# Fitting a minibinder to a YCII-related domain

How can a small helical protein grip a surface that mixes positive and negative charges with small, uncharged residues? That is the problem posed by this site on a YCII-related domain-containing protein from Saccharomonospora piscinae.

Target sequence: MLIMRGISELVEALSTQQRDDIVAGHGRFTEAMKRTGEFVSTHALADTDDSTVVSVSDGDTAVRRGPFHPSEVSMGGYYIVDCADRDRAHAVAAMIPDARLDGVGIEVRPIVYSDAAN

Starting binder, 92 residues: MSEIEYLKKKAEQLAERFREDLKAGNITEEEAGDYLDALAAYGRGLRRAAAEEGIGNAREKVREFLKRALKPVIEAAEDPEVVERLKSIIEN

The predicted pose of the binder on its target:
Amino acid sequence: MLIMRGISELVEALSTQQRDDIVAGHGRFTEAMKRTGEFVSTHALADTDDSTVVSVSDGDTAVRRGPFHPSEVSMGGYYIVDCADRDRAHAVAAMIPDARLDGVGIEVRPIVYSDAAN
Amino acid sequence: MSEIEYLKKKAEQLAERFREDLKAGNITEEEAGDYLDALAAYGRGLRRAAAEEGIGNAREKVREFLKRALKPVIEAAEDPEVVERLKSIIEN
Repeated sequence: MLIMRGISELVEALSTQQRDDIVAGHGRFTEAMKRTGEFVSTHALADTDDSTVVSVSDGDTAVRRGPFHPSEVSMGGYYIVDCADRDRAHAVAAMIPDARLDGVGIEVRPIVYSDAAN
Repeated sequence: MSEIEYLKKKAEQLAERFREDLKAGNITEEEAGDYLDALAAYGRGLRRAAAEEGIGNAREKVREFLKRALKPVIEAAEDPEVVERLKSIIEN
């Protein structure tokens, strides 16, 4: 799992040209990962303020607005990739255009279990 | 499916796709590099997985698999650098 994480203020300050270049870079990245067969899926997420947290206490469901832990660092989206090893996963993460932005990084999180609907 | 069987399947699929793109003649150096980097990673993964399972002659068995899988790719490649990298993946 490759997670695009960034400081919200720095991400919000990106110019239109920077945003267009990032979108084009994601297109090239996705094409390369599909070519190698390492691509599984990608998901762009709504703003962190659109999050809700659901919990159950003594059979009572509670819903609160916001992320689980408020932070200046957001989660913009993620890729699921299937790489042969961790070193390859790091090399692949470095290809994501967001990795070159100030205040942005790719969190590489190994998946230890997965199940699919089909 | 075992990790070895899975990695072999992935390496075979990747090798076939690389061969097809080489034969089509419109592959860039960057695209060829993407294939080679991913194949090298499958080679390392297979060697690690075979060693972890305690397979006798693991290095030689993985080498023979990679030789069979990559032979058609070597035959399709015209660039000596691509051929040399493919041979390195087989031997290392």

The binder's first two helices face the target's Arg35, Thr36 and Gly37, together with a stretch from Asp82 to Arg88. All structures and binding effects here are predicted by computer, not measured in a laboratory. Each variant is built on the running best and compared with it.

## Around the target's Arg35 and Thr36

Q: What happens on changing the binder's leucine 14 to glycine?

A: The variant comes out behind in the prediction. Leu14, in helix 1, rests against the target's Thr36, whereas glycine makes no lasting contact. Losing that nonpolar cover probably matters, as may glycine's weaker tendency to form helices.

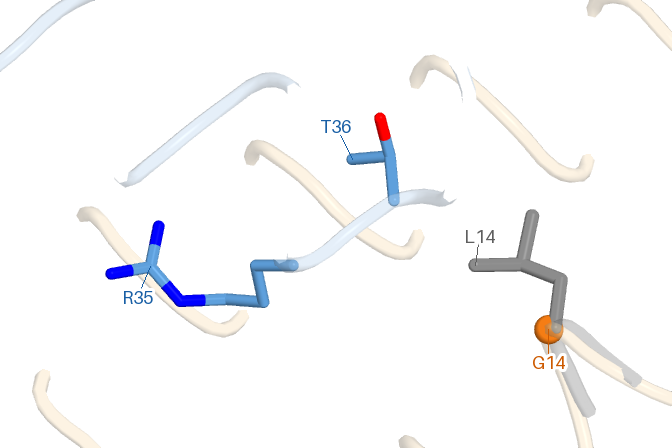
Leucine 14 to glycine, with the old side chain gray, the new residue orange, and the target's Arg35 and Thr36 blue. Here and below, any dashes link polar atoms that lie close in one sampled model; the text follows the consensus of the predictions, so the two can differ.

Q: What about the binder's tyrosine 35 to phenylalanine?

A: The prediction is essentially unchanged, and Tyr35 stays. Either ring lies against the target's Arg35 from helix 2, which suggests that the hydroxyl adds little.

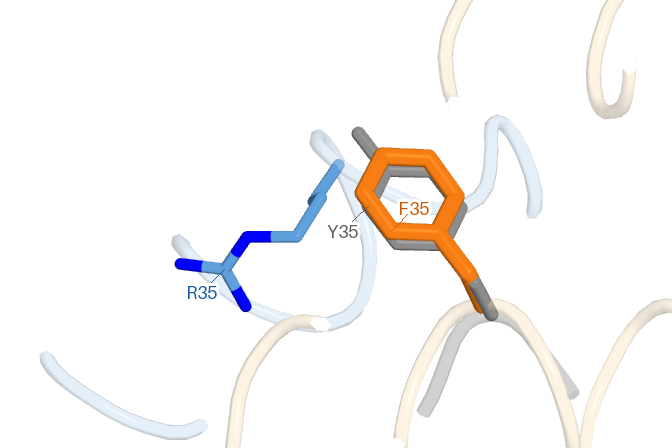
Tyrosine 35 to phenylalanine, beside the target's Arg35.

Q: How does the binder fare with tyrosine 6 to aspartate, leucine 14 to glutamine and alanine 38 to tyrosine?

A: It comes out far behind, with no reliable binding arrangement predicted. In the running best, Tyr6 hydrogen-bonds to the target's Asp82, while Leu14 and Ala38 touch its Thr36. Aspartate could repel Asp82, glutamine makes a nonpolar contact polar, and tyrosine may crowd Thr36. The blame cannot be divided.

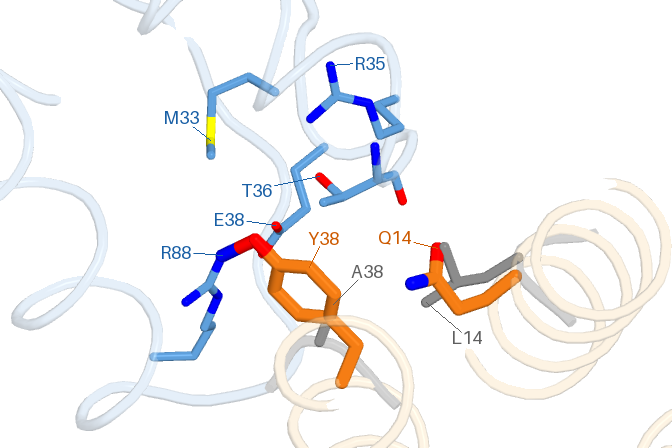
Alanine 38 to tyrosine and leucine 14 to glutamine, near the target's Arg35, Thr36 and Glu38.

## Helix 2 opposite the target's Ala84 and Arg88

Q: What follows from changing the binder's alanine 41 to glycine?

A: This substitution is predicted to stabilize the complex, and the variant becomes the running best. Ala41 presses on the target's Arg88, while Gly41 only grazes its Ala84 and Asp85. The binder's Arg44 now also packs against Asp85, so removing the methyl group may let helix 2 settle closer.

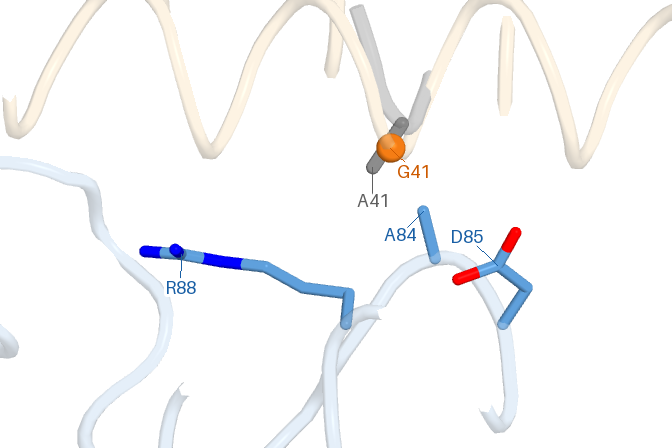
Alanine 41 to glycine, with the target's Ala84, Asp85 and Arg88.

Q: What do aspartate 37 to asparagine and glycine 45 to alanine do in the binder?

A: The pair comes out ahead in the prediction, and both are carried forward. Binder residue 37 merely brushes the target's Arg88 either way. Ala45 sits against the target's Ala84, which glycine hardly reached, though the binder's Leu7 loses its contact with Ala84 and its Arg44 stops packing on Asp85. The new methyl may fill a gap and steady the helix, but neither substitution is tested alone.

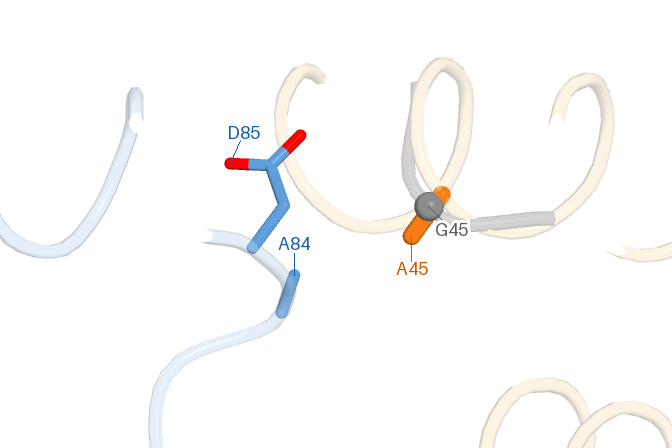
Glycine 45 to alanine, facing the target's Ala84 and Asp85.

## Charged and aromatic contacts across the site

Q: What is the effect of the binder's lysine 10 to valine with tyrosine 35 to glutamate?

A: Together they are predicted to destabilize the complex severely, leaving its geometry uncertain. The binder's Lys10, in helix 1, hydrogen-bonds to the backbone of the target's Gly37, which a valine side chain cannot do. Glutamate complements the charge of the target's Arg35 but lacks the ring that lay against it. Either loss could be responsible.

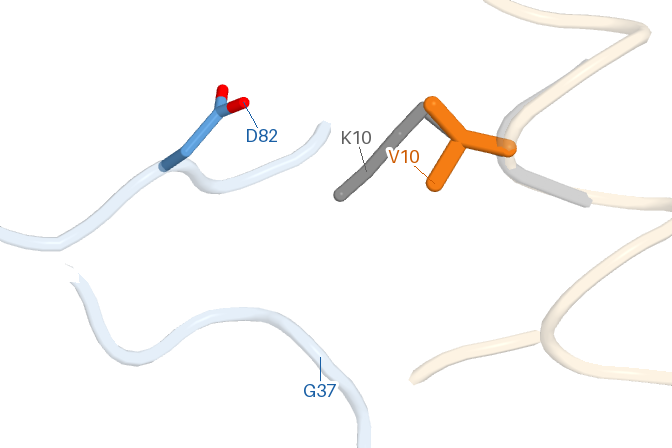
Lysine 10 to valine, laid onto the earlier design's pose near the target's Gly37 and Asp82.

Q: How about the binder's arginine 17 to glutamate and asparagine 37 to glutamate?

A: The prediction puts this variant behind. Arg17, in helix 1, donates a hydrogen bond to the backbone of the target's Arg35, whereas Glu17 holds no steady contact. The binder's Glu37 gains a salt bridge to the target's Arg88, apparently too little to compensate.

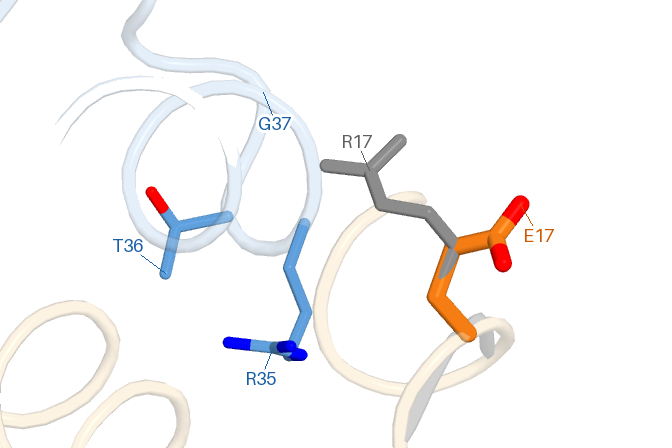
Arginine 17 to glutamate, beside the target's Arg35, Thr36 and Gly37.

Q: Where does the binder's tyrosine 42 to isoleucine land?

A: It lands behind in the prediction. Both side chains reach from helix 2 to the target's Ala84, and the binder's Lys10 even gains a salt bridge to the target's Asp82. The contacts do not explain the drop, though a broad ring may fit better than a branched chain.

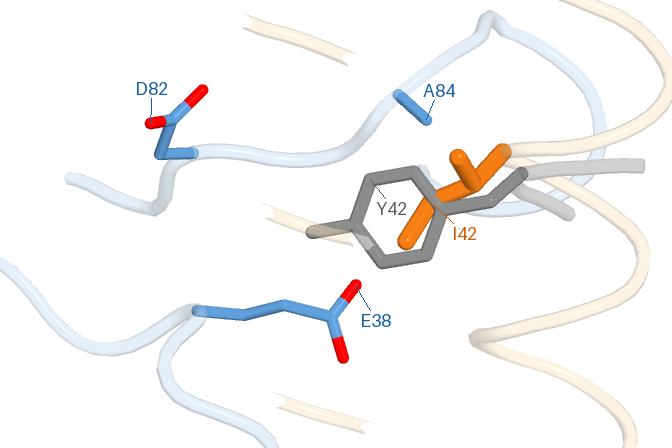
Tyrosine 42 to isoleucine, with the target's Glu38, Asp82 and Ala84.

Q: And the binder's aspartate 34 to valine?

A: This substitution is predicted to destabilize the complex greatly. Asp34, in helix 2, forms a salt bridge with the target's Arg35, while valine only skims the target's Ala32, Thr36, Arg88 and Met95. The binder's Asp21 pairs with Arg35 instead, without rescuing the variant, so the placement of the negative charge seems important.

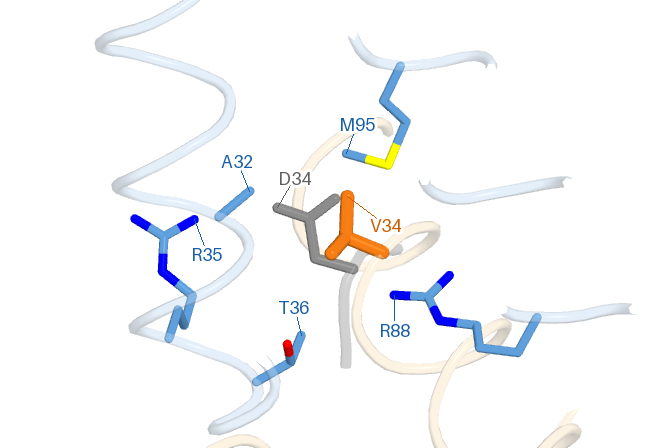
Aspartate 34 to valine, among the target's Ala32, Arg35, Thr36, Arg88 and Met95.

Q: What comes of the binder's lysine 10 to glutamate with glycine 41 to asparagine?

A: The variant falls far behind in the prediction and has no dependable placement on the target. Glutamate cannot donate Lys10's hydrogen bond to the target's Gly37, and it brings negative charge near Asp82. Asparagine adds bulk where glycine sat close to the target's Ala84 and Asp85. Either or both may be at fault.

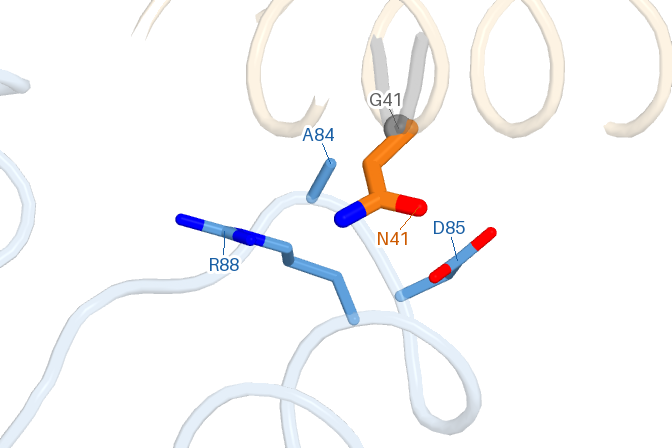
Glycine 41 to asparagine, laid onto the earlier design's pose by the target's Ala84, Asp85 and Arg88.

## The target's backbone and the binder's outlying positions

Q: How does the binder respond to arginine 17 to lysine, arginine 48 to asparagine and lysine 67 to glutamate?

A: This variant comes out ahead in the prediction and becomes the running best. Arg17 hydrogen-bonded to the backbone of the target's Arg35; Lys17 bonds to the backbones of both Lys34 and Arg35 and lies along Arg35. The binder's Ala45 also gains contact with the target's Asp85. Binder positions 48 (helix 2) and 67 (helix 3) have no steady target contact before or after. Lysine's fit is a plausible cause, but the other substitutions lower the net charge and may contribute.

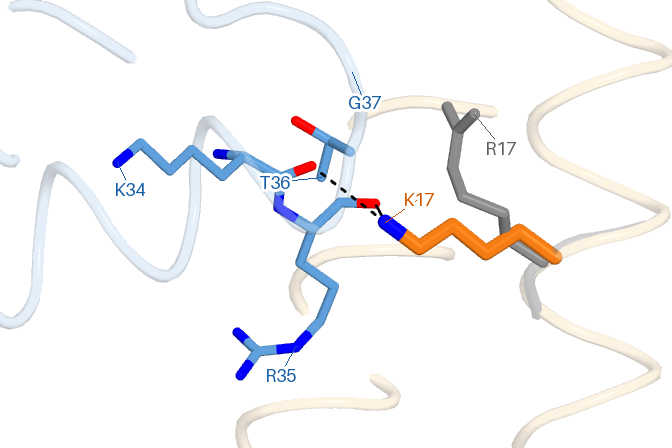
Arginine 17 to lysine, with the target's Lys34, Arg35, Thr36 and Gly37.

Q: What does the binder's leucine 70 to phenylalanine do?

A: It comes out level in the prediction and is not kept. Neither side chain engages the target from this helix 3 position.

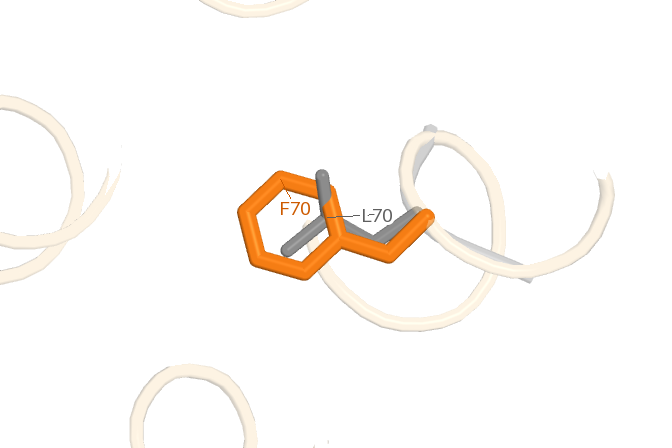
Leucine 70 to phenylalanine, with no target residue near enough to be drawn.

Q: What happens with the binder's lysine 17 to arginine plus tyrosine 42 to leucine?

A: A large destabilization of the complex is predicted. Arg17 keeps the backbone bonds to the target's Lys34 and Arg35 but no longer packs along Arg35. Leu42 still touches the target's Ala84. These modest contact changes do not explain the size of the drop, although the isoleucine result makes the lost ring a suspect.

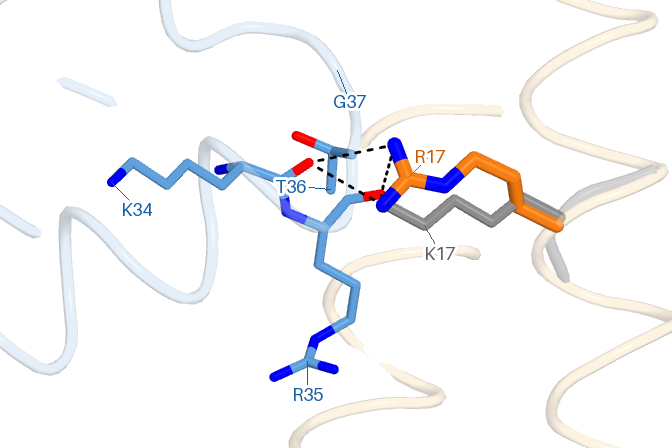
Lysine 17 to arginine, beside the target's Lys34, Arg35, Thr36 and Gly37.

## Charges near the target's Asp82 and Arg35

Q: What is the result of the binder's lysine 10 to arginine with glutamate 29 to aspartate?

A: The prediction barely moves, so neither is adopted. Arg10 preserves the hydrogen bond to the target's Gly37 backbone and adds a salt bridge to Asp82. Binder residue 29, in helix 2, has no lasting target contact in either form.

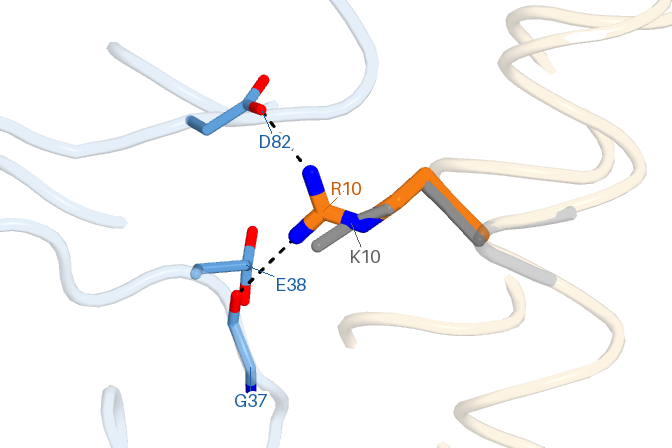
Lysine 10 to arginine, with the target's Gly37, Glu38 and Asp82.

Q: And the binder's lysine 10 to arginine alone?

A: It ties with the running best in the prediction, and Lys10 stays. Arginine again reaches the target's Gly37 and Asp82, but the binder's Tyr6 stops packing against Asp82. One contact may simply be traded for another.

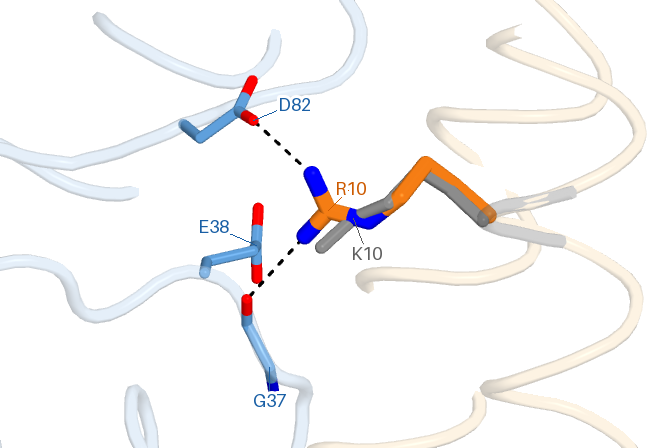
Lysine 10 to arginine alone, near the target's Gly37, Glu38 and Asp82.

Q: How do the binder's aspartate 34 to leucine and glycine 41 to glutamine fare?

A: They come out far behind, and no trustworthy complex is predicted. Leucine cannot form Asp34's salt bridge to the target's Arg35, and glutamine may crowd the target's Ala84 and Asp85. The valine result suggests that losing Asp34 could be damaging enough by itself.

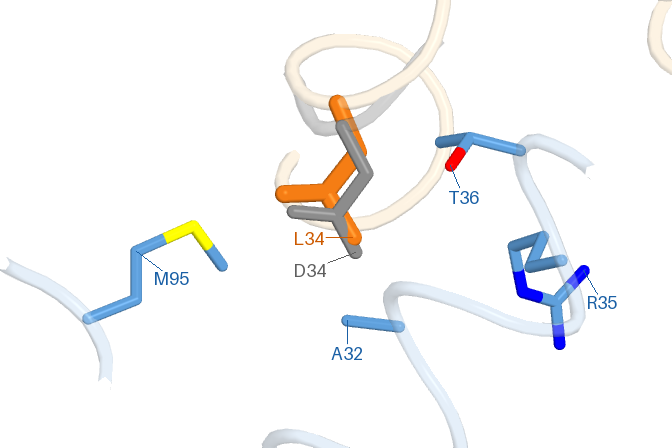
Aspartate 34 to leucine, among the target's Ala32, Arg35, Thr36 and Met95.

Q: What about the binder's lysine 10 to arginine, asparagine 26 to aspartate and asparagine 57 to glycine?

A: Predicted stability is about the same, and none is kept. Arg10 retains the bond to the target's Gly37 and bridges to Asp82, while the binder's Tyr6 loses its packing there. Binder positions 26 and 57 lie in loops, with no steady target contact before or after.

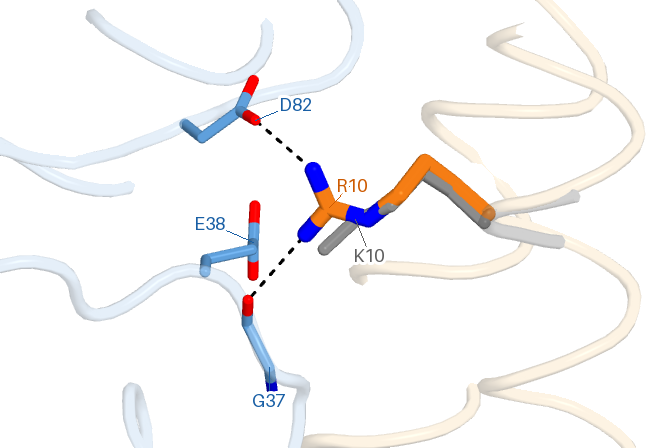
Lysine 10 to arginine, shown with the target's Gly37, Glu38 and Asp82.

## What this target wants from a binder

The overall best design carries Lys17, Asn37, Gly41, Ala45, Asn48 and Glu67. It comes out far ahead of the start in the prediction, with a confidently modelled interface.

Final binder: MSEIEYLKKKAEQLAEKFREDLKAGNITEEEAGDYLNALAGYGRALRNAAAEEGIGNAREKVREFLERALKPVIEAAEDPEVVERLKSIIEN

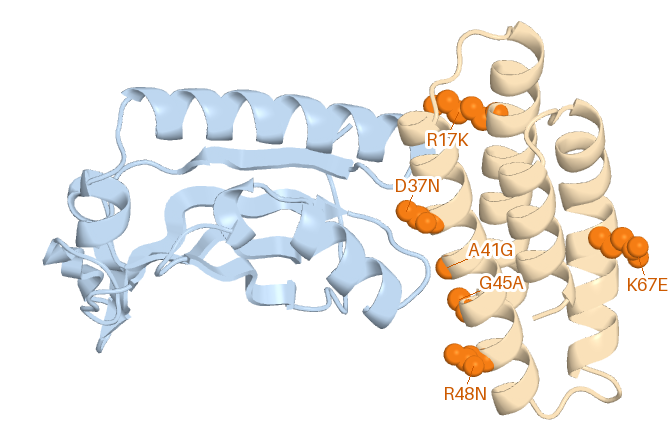
The whole final complex, with the target pale blue, the binder pale orange, and side chains that differ from the start as orange spheres.

The predictions favor surrounding the target's Arg35 with an aspartate at binder position 34 and a ring at 35, either tyrosine or phenylalanine, supported by the binder's Glu31. They favor long, positively charged donors for the target's backbone: lysine or arginine at binder position 10, and probably lysine at 17. The binder's Leu14 and Ala38 cover the target's Thr36.

Opposite the target's Ala84, the preferred binder has glycine at 41, tyrosine at 42 and alanine at 45. Its Tyr6 hydrogen-bonds to the target's Asp82, and its Arg44 forms salt bridges with Asp85 and Asp87.

The predictions argue against a nonpolar residue at binder position 34, glycine at 14, or an aliphatic replacement for Tyr42. Acids at 10 or 17 and larger polar side chains at 41 also look unfavorable, though they appear only alongside other substitutions. An extra salt bridge alone is no guarantee of better predicted binding.